Designing an antibody against an Alicyclobacillus GTA-gp10 family protein

A proline sits in a helical stretch of the Alicyclobacillus GTA-gp10 family protein, presenting its nonpolar ring to the antibody Fv studied here. Every structure and binding outcome below is a computer prediction, not a laboratory measurement.

Target sequence: MPVSDVRVKPIPITLEKERTLKYDLNAFAELEERFGTVQQAFDELQKQKLKAVRAIVWAGLIHEDPKLTERQVGSMLSFADLTGILPAVTEAITAALPKASEDATEKNS

Starting antibody: VH: EVQLEESGPELVKPGASVKISCKASGYTFTTGIYNWLRQKPGQGLEWIGWVLVAFTFYNEKFKDKATLTADTSSSIVYMHLSSLTSDDNAVYFCTRRKIPGPFQYWGEGTLLTVSS VL: DILMTQTPLSLPVSLGDQASISCRSSQSLLNRFFGLGLEWYLQKPGQSPTLLIYKASNRASGVPDRFSGSGSGTDFTLKISRVEAEDLGVYYCFQGVYLPYTFGAGTKLEVK

Folding the sequences together gives this model.
Amino acid sequence: MPVSDVRVKPIPITLEKERTLKYDLNAFAELEERFGTVQQAFDELQKQKLKAVRAIVWAGLIHEDPKLTERQVGSMLSFADLTGILPAVTEAITAALPKASEDATEKNS
Amino acid sequence: EVQLEESGPELVKPGASVKISCKASGYTFTTGIYNWLRQKPGQGLEWIGWVLVAFTFYNEKFKDKATLTADTSSSIVYMHLSSLTSDDNAVYFCTRRKIPGPFQYWGEGTLLTVSS
Amino acid sequence: DILMTQTPLSLPVSLGDQASISCRSSQSLLNRFFGLGLEWYLQKPGQSPTLLIYKASNRASGVPDRFSGSGSGTDFTLKISRVEAEDLGVYYCFQGVYLPYTFGAGTKLEVK
């Protein structure tokens, strides 16, 4: 496992304060432990299950705040945030995937 | 030059299944979020779902009809449609977006005709 | 599901006219994480849709200045300052922030 992968860019998000989302191996392991597979976590998210929304957002925050609890994350989100959080989560997961040098062409020339 | 090449028109019988493909080129496949849309004759656009490598999200309306997969070694996204009826007659588009972002790249569409 | 209501459904114009298309959403498209999640697409006969406007007001690359988008909250407008023959087709508004993603029913821009 790379100690520091400079290509994994944290994604800014505004909750109770400015935070970043990052899905590293630890984040995926936490989701796997809770849901069996990462895909099951996203299936539950798609059904807007509150535990899945909370767990997925929490897993993306712990890189920056390891003592943060899921219950605390639940206090940071309103019901209006449930489906709107998905693009931020997806962007952060995309940033965690292996990339070739061609990633630069997606932004601009 | 990003290109999305969909498989050609399909003519199938009621009750059958079909697998439509969308081959991506000119782009890093693993960072793309590939979406499928449906447009019935003379009607508007409906979102079916998206796939990002191994992760999928579906419009609940289509969860029992469509299955999306990706083959990263060949850069192809697939949509499997099951238990076809004439209600499934439509053009099916694949399109790519970078979330959060718009649908920038579109396939030409795949015409599906379910005939009795 | 977010309902996207377009008006009018058919918009006959003379070439050179200004055209205005309205899109209303059943709830606010202002997302505190991403801003306005409203896009406009044009579909010409027999073709795939193409992107015109994203985030309510940003023109996509290559889209002429005669196209402008505006609005906030639940009410959005696409304006074409001088309609050209190449602008004819069906215009769709789209929200891509809240699942499931939804489109308006379309507005057909056609010659009188």

Heavy-chain residues are prefixed H: and light-chain residues L:, while target residues have no prefix. Numbering is sequential along each chain. Every design is built on, and compared with, the best design so far, initially the starting antibody.

What does H:Tyr58Phe/L:Tyr98Trp do? H:Tyr58 in CDR-H2 hydrogen-bonds to Gln46 through its backbone, and L:Tyr98 in CDR-L3 rests on Thr83 and Gly84. The modelled interface deteriorates sharply, leaving no reliable binding arrangement. Phenylalanine could keep a backbone bond, so the bulkier tryptophan is a plausible, though unproven, cause.

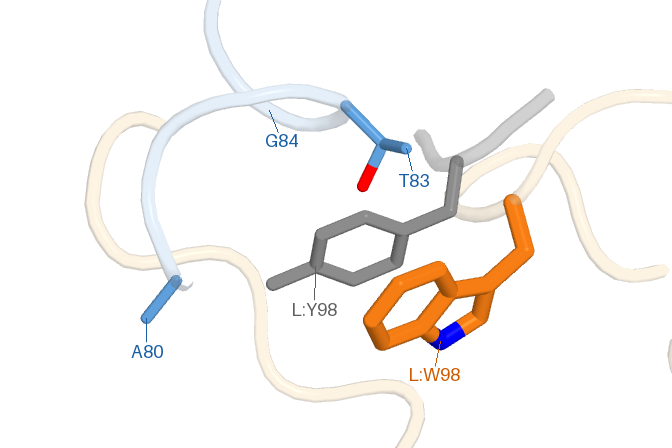
L:Tyr98Trp beside Ala80, Thr83 and Gly84, with the old side chain gray, the new one orange and target residues blue. Only one of the repeated predictions is pictured each time, with dashes for its possible hydrogen bonds; the text follows the consensus of the predictions, so the two can differ.

How does H:Phe57Lys/L:Arg32Tyr fare? H:Phe57 in CDR-H2 lies against Phe42, Leu45, Gln46 and Leu86, while L:Arg32 in CDR-L1 forms a salt bridge with Asp81. The pair is expected to reduce affinity greatly, and the antibody cannot be placed with confidence. Putting a charge on a mostly hydrophobic patch and removing one from an ion pair could both hurt.

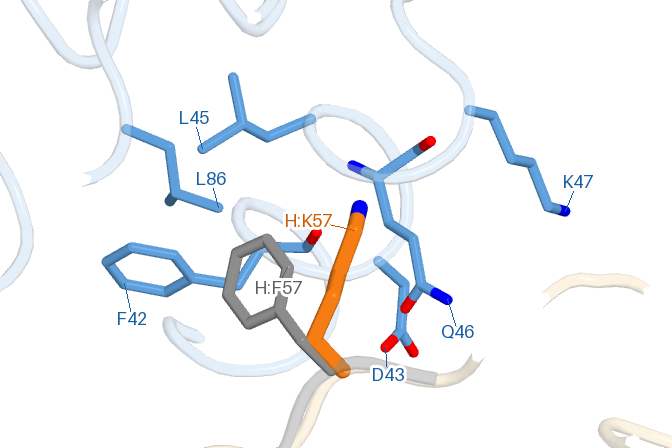
H:Phe57Lys overlaid near Phe42, Leu45, Gln46 and Leu86.

What follows from H:Phe55Glu/L:Arg32Val/L:Phe34Tyr? H:Phe55 in CDR-H2 touches Val38, Phe42 and Ile93, L:Arg32 pairs with Asp81, and L:Phe34 covers the helical proline, Pro87. The modelled interface deteriorates badly, with no dependable fit. Burying glutamate among nonpolar residues is probably costly, and valine cannot replace the salt bridge.

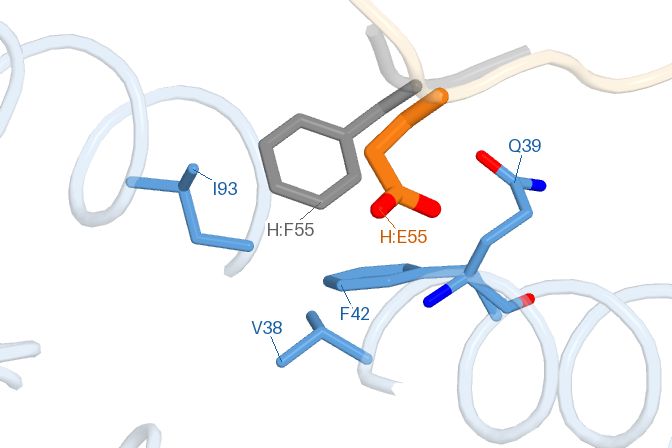
H:Phe55Glu overlaid near Val38, Phe42 and Ile93.

What about H:Phe55His/H:Phe57Tyr/L:Asn31Lys? The two phenylalanines share the patch around Phe42, and L:Asn31 only grazes Gly84. A large reduction in affinity is expected, and the placement becomes uncertain. Both rings stay aromatic but gain polar atoms, which this patch may tolerate poorly. The added lysine could also contribute.

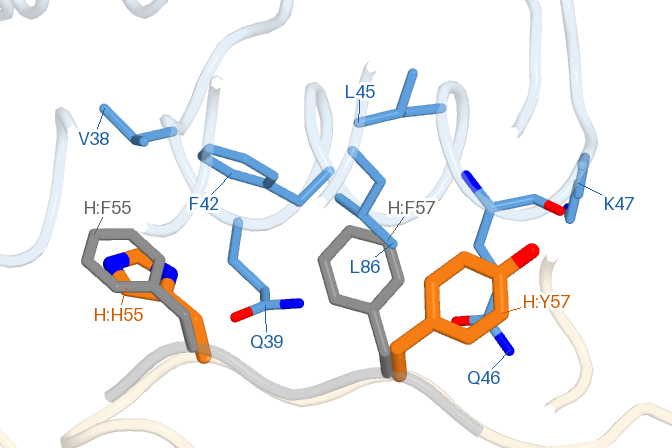
H:Phe55His/H:Phe57Tyr overlaid near Val38, Phe42, Leu45, Gln46 and Leu86.

How does the complex respond to H:Thr31Ser/H:Arg97Asn/H:Pro100Tyr? H:Thr31 in CDR-H1 touches Thr94 and Lys99. In CDR-H3, H:Arg97 has no lasting target contact and H:Pro100 meets Glu91. The modelled interface improves greatly, and all three mutations are carried forward.

The antibody shifts, and H:Tyr100 lies against Gly84 and Pro87, hydrogen-bonding to the Gly84 backbone. H:Ser31 and H:Asn97 make no persistent contact. H:Trp50 gains Leu86 and Pro87, and H:Leu52 gains Thr90 but loses Leu97. H:Phe55 leaves Val38, and H:Thr30 loses its bond to the Pro98 backbone. Tyrosine seems well suited, since glycine leaves room for a ring and exposes backbone for bonding, but its share of the gain is not isolated.

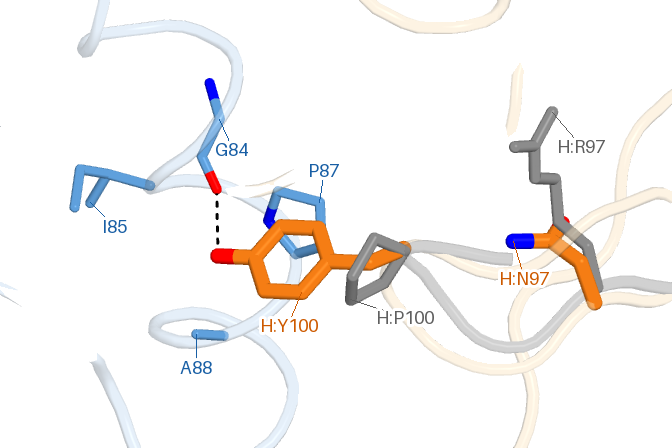
H:Pro100Tyr/H:Arg97Asn with Gly84, Ile85, Pro87 and Ala88, the old binder overlaid on the new pose.

What is the effect of H:Thr56Ile/L:Phe33Tyr? H:Thr56 now bonds to Gln46 through both backbone and side chain, while L:Phe33 in CDR-L1 nestles against Ile13, Asp81, Gly84 and Ile85. The modelled interface deteriorates severely, and no trustworthy arrangement emerges. Isoleucine lacks threonine's bonding hydroxyl, and tyrosine may push an unwanted one between the target's isoleucines.

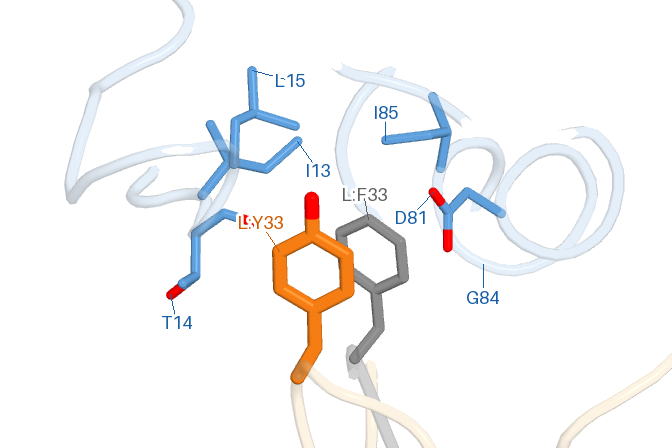
L:Phe33Tyr overlaid near Ile13, Leu15, Asp81, Gly84 and Ile85.

Where does L:Phe33Ala/L:Tyr98Trp lead? L:Phe33 occupies that same niche, and L:Tyr98 now touches Ala80. These mutations are expected to reduce affinity substantially, and the model finds no convincing fit. Alanine probably leaves the niche unfilled, although tryptophan at L:98 has already appeared in one poorly scoring design.

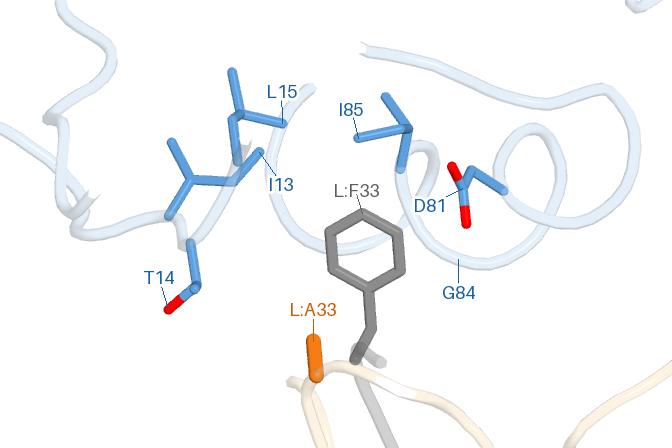
L:Phe33Ala overlaid near Ile13, Leu15, Asp81, Gly84 and Ile85.

What happens with H:Ala54Val/H:Tyr100Arg/L:Val97Leu? H:Ala54 brushes Gln46, H:Tyr100 covers Gly84 and Pro87, and the L:Val97 backbone bonds to Thr83. The modelled interface deteriorates heavily, with the antibody's position unresolved. Flexible, charged arginine is likely a poor substitute for a ring on this uncharged surface, but the other two mutations cannot be judged separately.

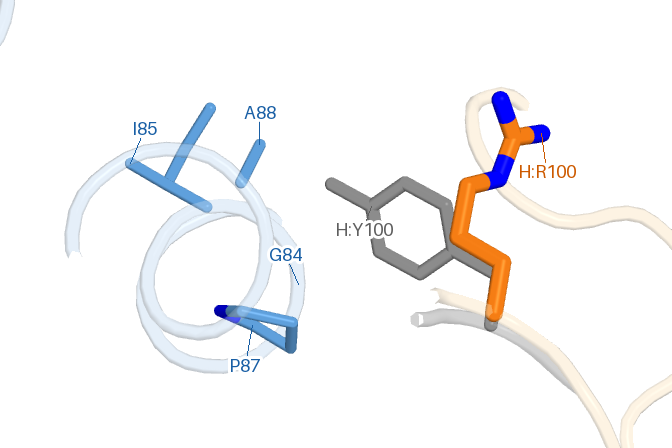
H:Tyr100Arg overlaid near Gly84, Ile85, Pro87 and Ala88.

How does L:Asn31Lys/L:Arg32Asp compare? L:Asn31 skims Ala80. L:Arg32 touches Leu15, bonds to the Leu15 and Met76 backbones, and pairs with Asp81. The change is expected to reduce affinity steeply and yields no reliable complex. Aspartate cannot donate hydrogen bonds to backbone carbonyls and should repel Asp81, and a lysine next door apparently does not compensate.

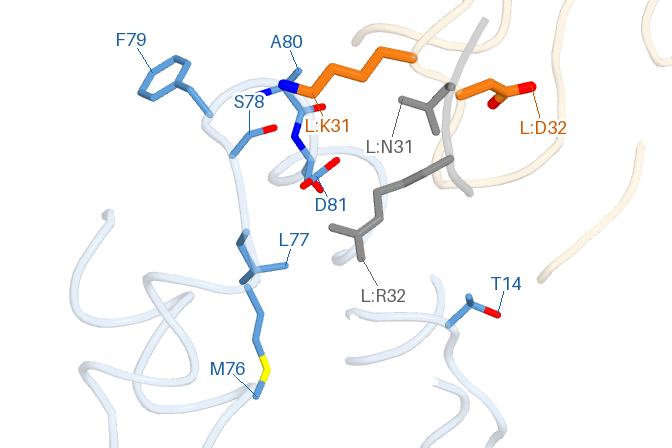
L:Asn31Lys/L:Arg32Asp overlaid near Met76, Ala80 and Asp81.

What comes of H:Val53Thr/H:Phe55Trp/L:Arg32Val? H:Val53 touches Thr94, H:Phe55 sits among Phe42, Leu45, Gln46, Thr90 and Ile93, and L:Arg32 holds its network around Asp81. The modelled interface deteriorates markedly, without a credible placement. Tryptophan may be too large for the space, and valine again removes arginine's polar bonds.

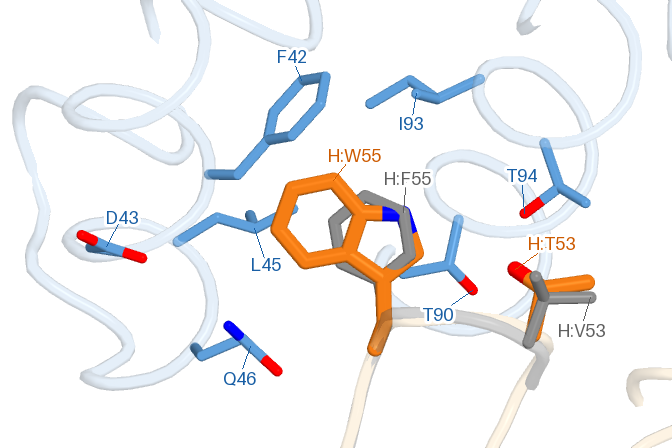
H:Val53Thr/H:Phe55Trp overlaid near Phe42, Leu45, Thr90, Ile93 and Thr94.

And H:Val53Thr/L:Tyr98His? The valine rests on Thr94 and the tyrosine on Ala80. This design is expected to reduce affinity greatly. H:Thr53 still meets Thr94, while L:His98 merely grazes Thr83. Both substitutes are more polar, but such modest contact changes do not explain so large a drop.

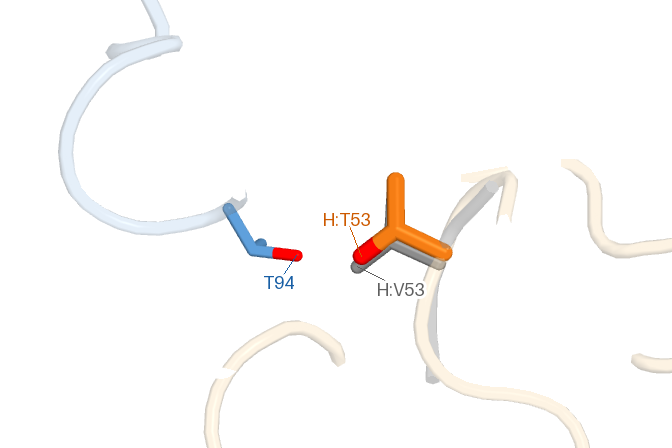
H:Val53Thr beside Thr94.

What does H:Leu52Phe/H:Phe55Leu/H:Phe57Gln do to CDR-H2? H:Leu52 touches Thr90 and Glu91, H:Phe55 lies between Phe42 and Ile93, and H:Phe57 meets Leu45, Gln46, Gln48, Leu86 and Thr90. The modelled interface deteriorates drastically, and no fit is well supported. Two rings leave the hydrophobic patch, and one added at H:52 probably cannot stand in for them.

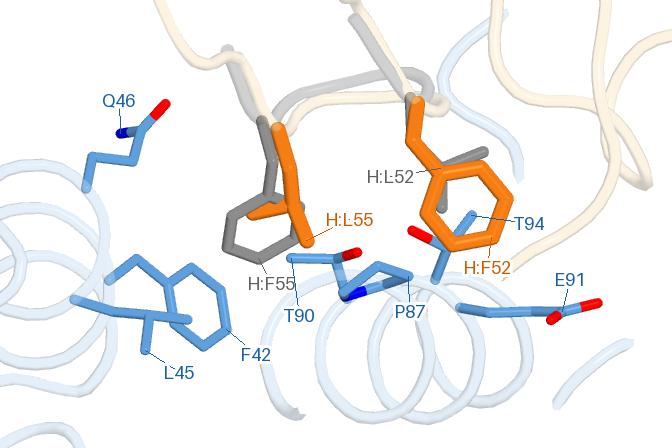
H:Leu52Phe/H:Phe55Leu overlaid near Phe42, Leu45, Thr90, Glu91 and Thr94.

How does CDR-H3 take H:Ile99Tyr/H:Tyr100Glu? H:Ile99 lies along Pro87, Ala88 and Glu91, beside H:Tyr100 on Gly84 and Pro87. The mutations are expected to reduce affinity sharply, leaving the binding mode undetermined. Glutamate offers neither a ring nor a hydrogen-bond donor, and tyrosine one position earlier may crowd the helix.

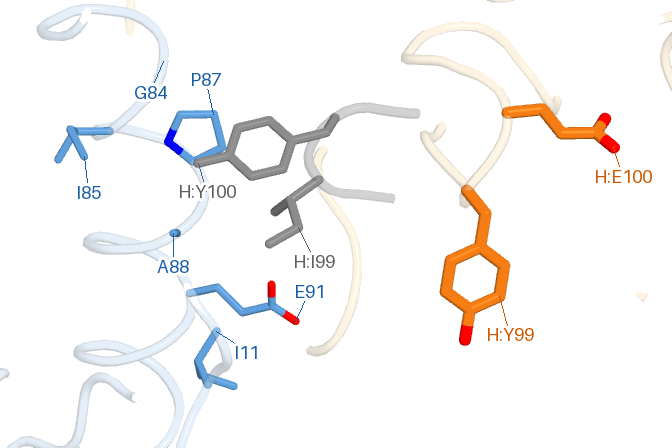
H:Ile99Tyr/H:Tyr100Glu overlaid near Gly84, Pro87, Ala88 and Glu91.

What results from H:Val53Gly/H:Ala54Val? H:Val53 contacts Thr94, and H:Ala54 just reaches Gln46. The modelled interface improves, and both mutations are carried forward.

H:Gly53 only skims Thr94, and H:Val54 lightly touches Phe42, Gln46 and Leu97. The clearer gains lie elsewhere: H:Ser31 touches and hydrogen-bonds to Glu91, and H:Tyr100 reaches Ala88. The light chain loses the contacts of L:Phe34 with Gly84, L:Val97 with Thr83 and L:Tyr98 with Ala80. Removing a side chain at H:53 may let the heavy chain settle closer to the helix, though neither mutation is tested alone.

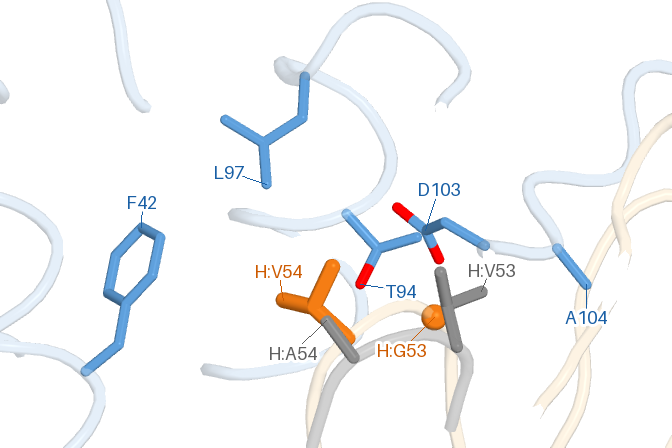
H:Val53Gly/H:Ala54Val with Phe42, Thr94 and Leu97.

What difference does H:Ser31Thr/H:Val54Thr make? H:Ser31 bonds to Glu91, and H:Val54 brushes Phe42, Gln46 and Leu97. The pair is expected to reduce affinity. H:Thr31 has no lasting contact, and H:Thr54 only grazes Gln46. H:Tyr100 loses its packing on Ala88 and L:Phe33 on Ile13, while L:Phe34 and L:Val97 regain their contacts. The extra methyl at H:31 may hinder the Glu91 bond, and a hydroxyl at H:54 may suit its nonpolar neighbors less well.

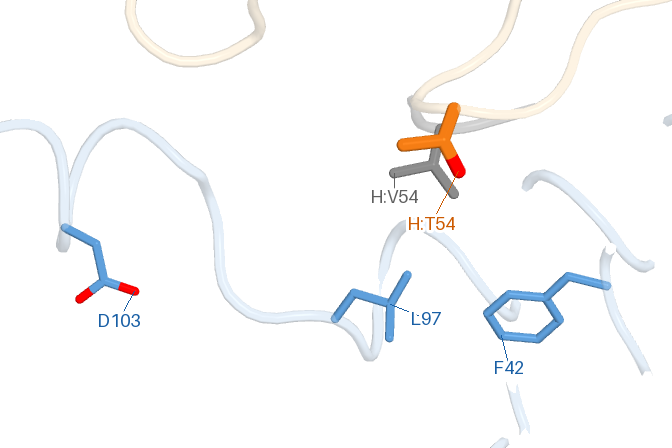
H:Val54Thr with Phe42, Leu97 and Asp103.

How does H:Gly53Ile/H:Tyr100Gly turn out? H:Gly53 lies lightly against Thr94, while H:Tyr100 covers Gly84, Pro87 and Ala88 and bonds to the Gly84 and Ala88 backbones. The modelled interface deteriorates greatly, with no secure placement. Glycine gives up every interaction of the tyrosine side chain, and isoleucine may hold CDR-H2 away from the helix.

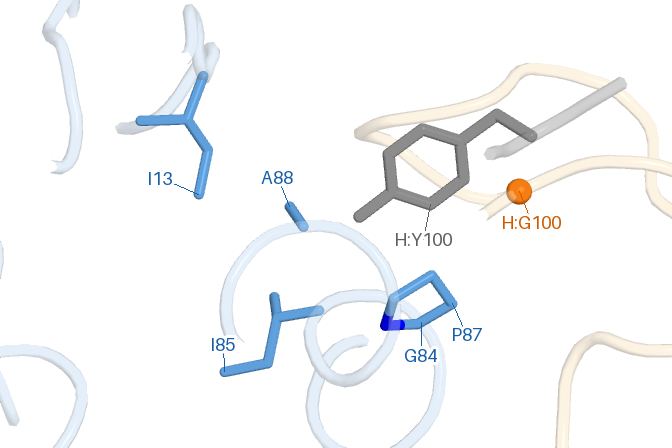
H:Tyr100Gly with Gly84, Ile85, Pro87 and Ala88.

What is predicted for H:Ser31Trp/H:Phe55Trp? The serine bonds to Glu91, and the phenylalanine is enclosed by Phe42, Leu45, Gln46, Thr90 and Ile93. A major reduction in affinity is expected, and the model settles on no dependable arrangement. Crowding is plausible at both positions, consistent with the earlier designs carrying H:Thr31 or H:Trp55.

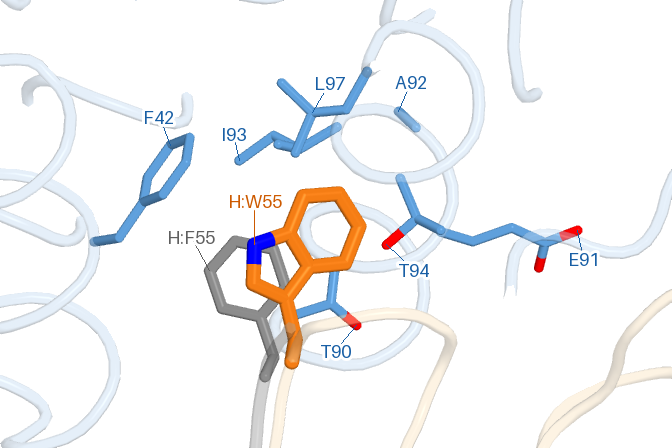
H:Phe55Trp overlaid near Phe42, Thr90, Ile93, Thr94 and Leu97.

What does H:Gly26Ile/L:Phe33Thr/L:Val97Thr bring? H:Gly26 has no regular target contact, L:Phe33 meets Ile13, Leu15, Asp81, Gly84 and Ile85, and L:Val97 grazes Thr83. The modelled interface deteriorates considerably.

H:Ile26 stays clear of the target, and L:Thr97 brushes Thr83 and Gly84. L:Thr33 keeps only Ile13 and adds a bond to the Thr14 backbone. The antibody shifts: H:Phe57 gains Leu45 and Gln48, but H:Ser31 stops packing on Glu91, and H:Tyr100 trades its Gly84 bond and Pro87 contact for a bond to the Pro12 backbone. The ring at L:33 may therefore help position the whole antibody.

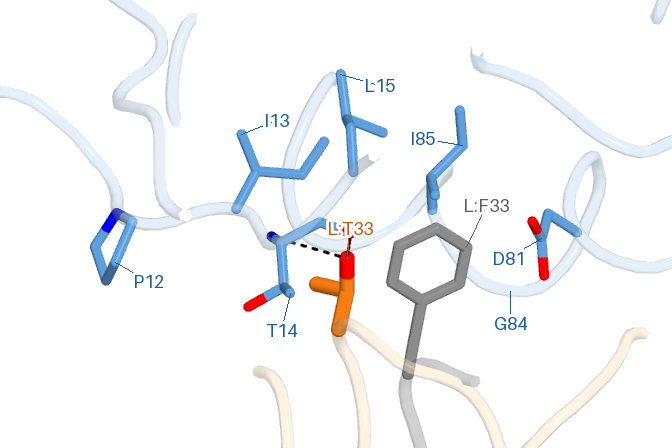
L:Phe33Thr with Ile13, Thr14, Leu15, Asp81, Gly84 and Ile85.

The best design overall carries H:Thr31Ser/H:Val53Gly/H:Ala54Val/H:Arg97Asn/H:Pro100Tyr and the original light chain. Its interface is confidently modelled, and the mutations together are expected to enhance affinity greatly over the start.

Final antibody: VH: EVQLEESGPELVKPGASVKISCKASGYTFTSGIYNWLRQKPGQGLEWIGWVLGVFTFYNEKFKDKATLTADTSSSIVYMHLSSLTSDDNAVYFCTRNKIYGPFQYWGEGTLLTVSS VL: DILMTQTPLSLPVSLGDQASISCRSSQSLLNRFFGLGLEWYLQKPGQSPTLLIYKASNRASGVPDRFSGSGSGTDFTLKISRVEAEDLGVYYCFQGVYLPYTFGAGTKLEVK

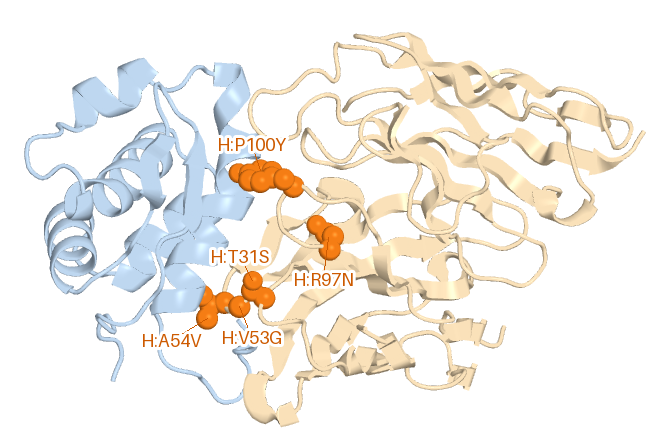
The final complex, with the target pale blue, the binder pale orange and side chains that differ from the start shown as orange spheres.

Because mutations always come in groups, each positional preference is an inference. The predictions favor nonpolar cover along the target helix around Pro87, from H:Ile33, H:Trp50, H:Leu52 and H:Ile99, with tyrosine at H:100 supplying both a ring and a bond to exposed backbone. On one side, they favor phenylalanines at H:55 and H:57 against Phe42, Leu45, Leu86 and Ile93, with H:Thr56 bonding to Gln46. On the other, they favor phenylalanine at L:33 among Ile13, Leu15 and Ile85, and arginine at L:32 for Asp81 and the nearby backbone. Serine at H:31 suits Glu91, alongside glycine at H:53 and valine at H:54.

The predictions disfavor making those three phenylalanines polar or charged, resizing H:55 or L:33, replacing L:Arg32, H:Tyr100 or L:Tyr98, and adding bulk at H:31 or H:53.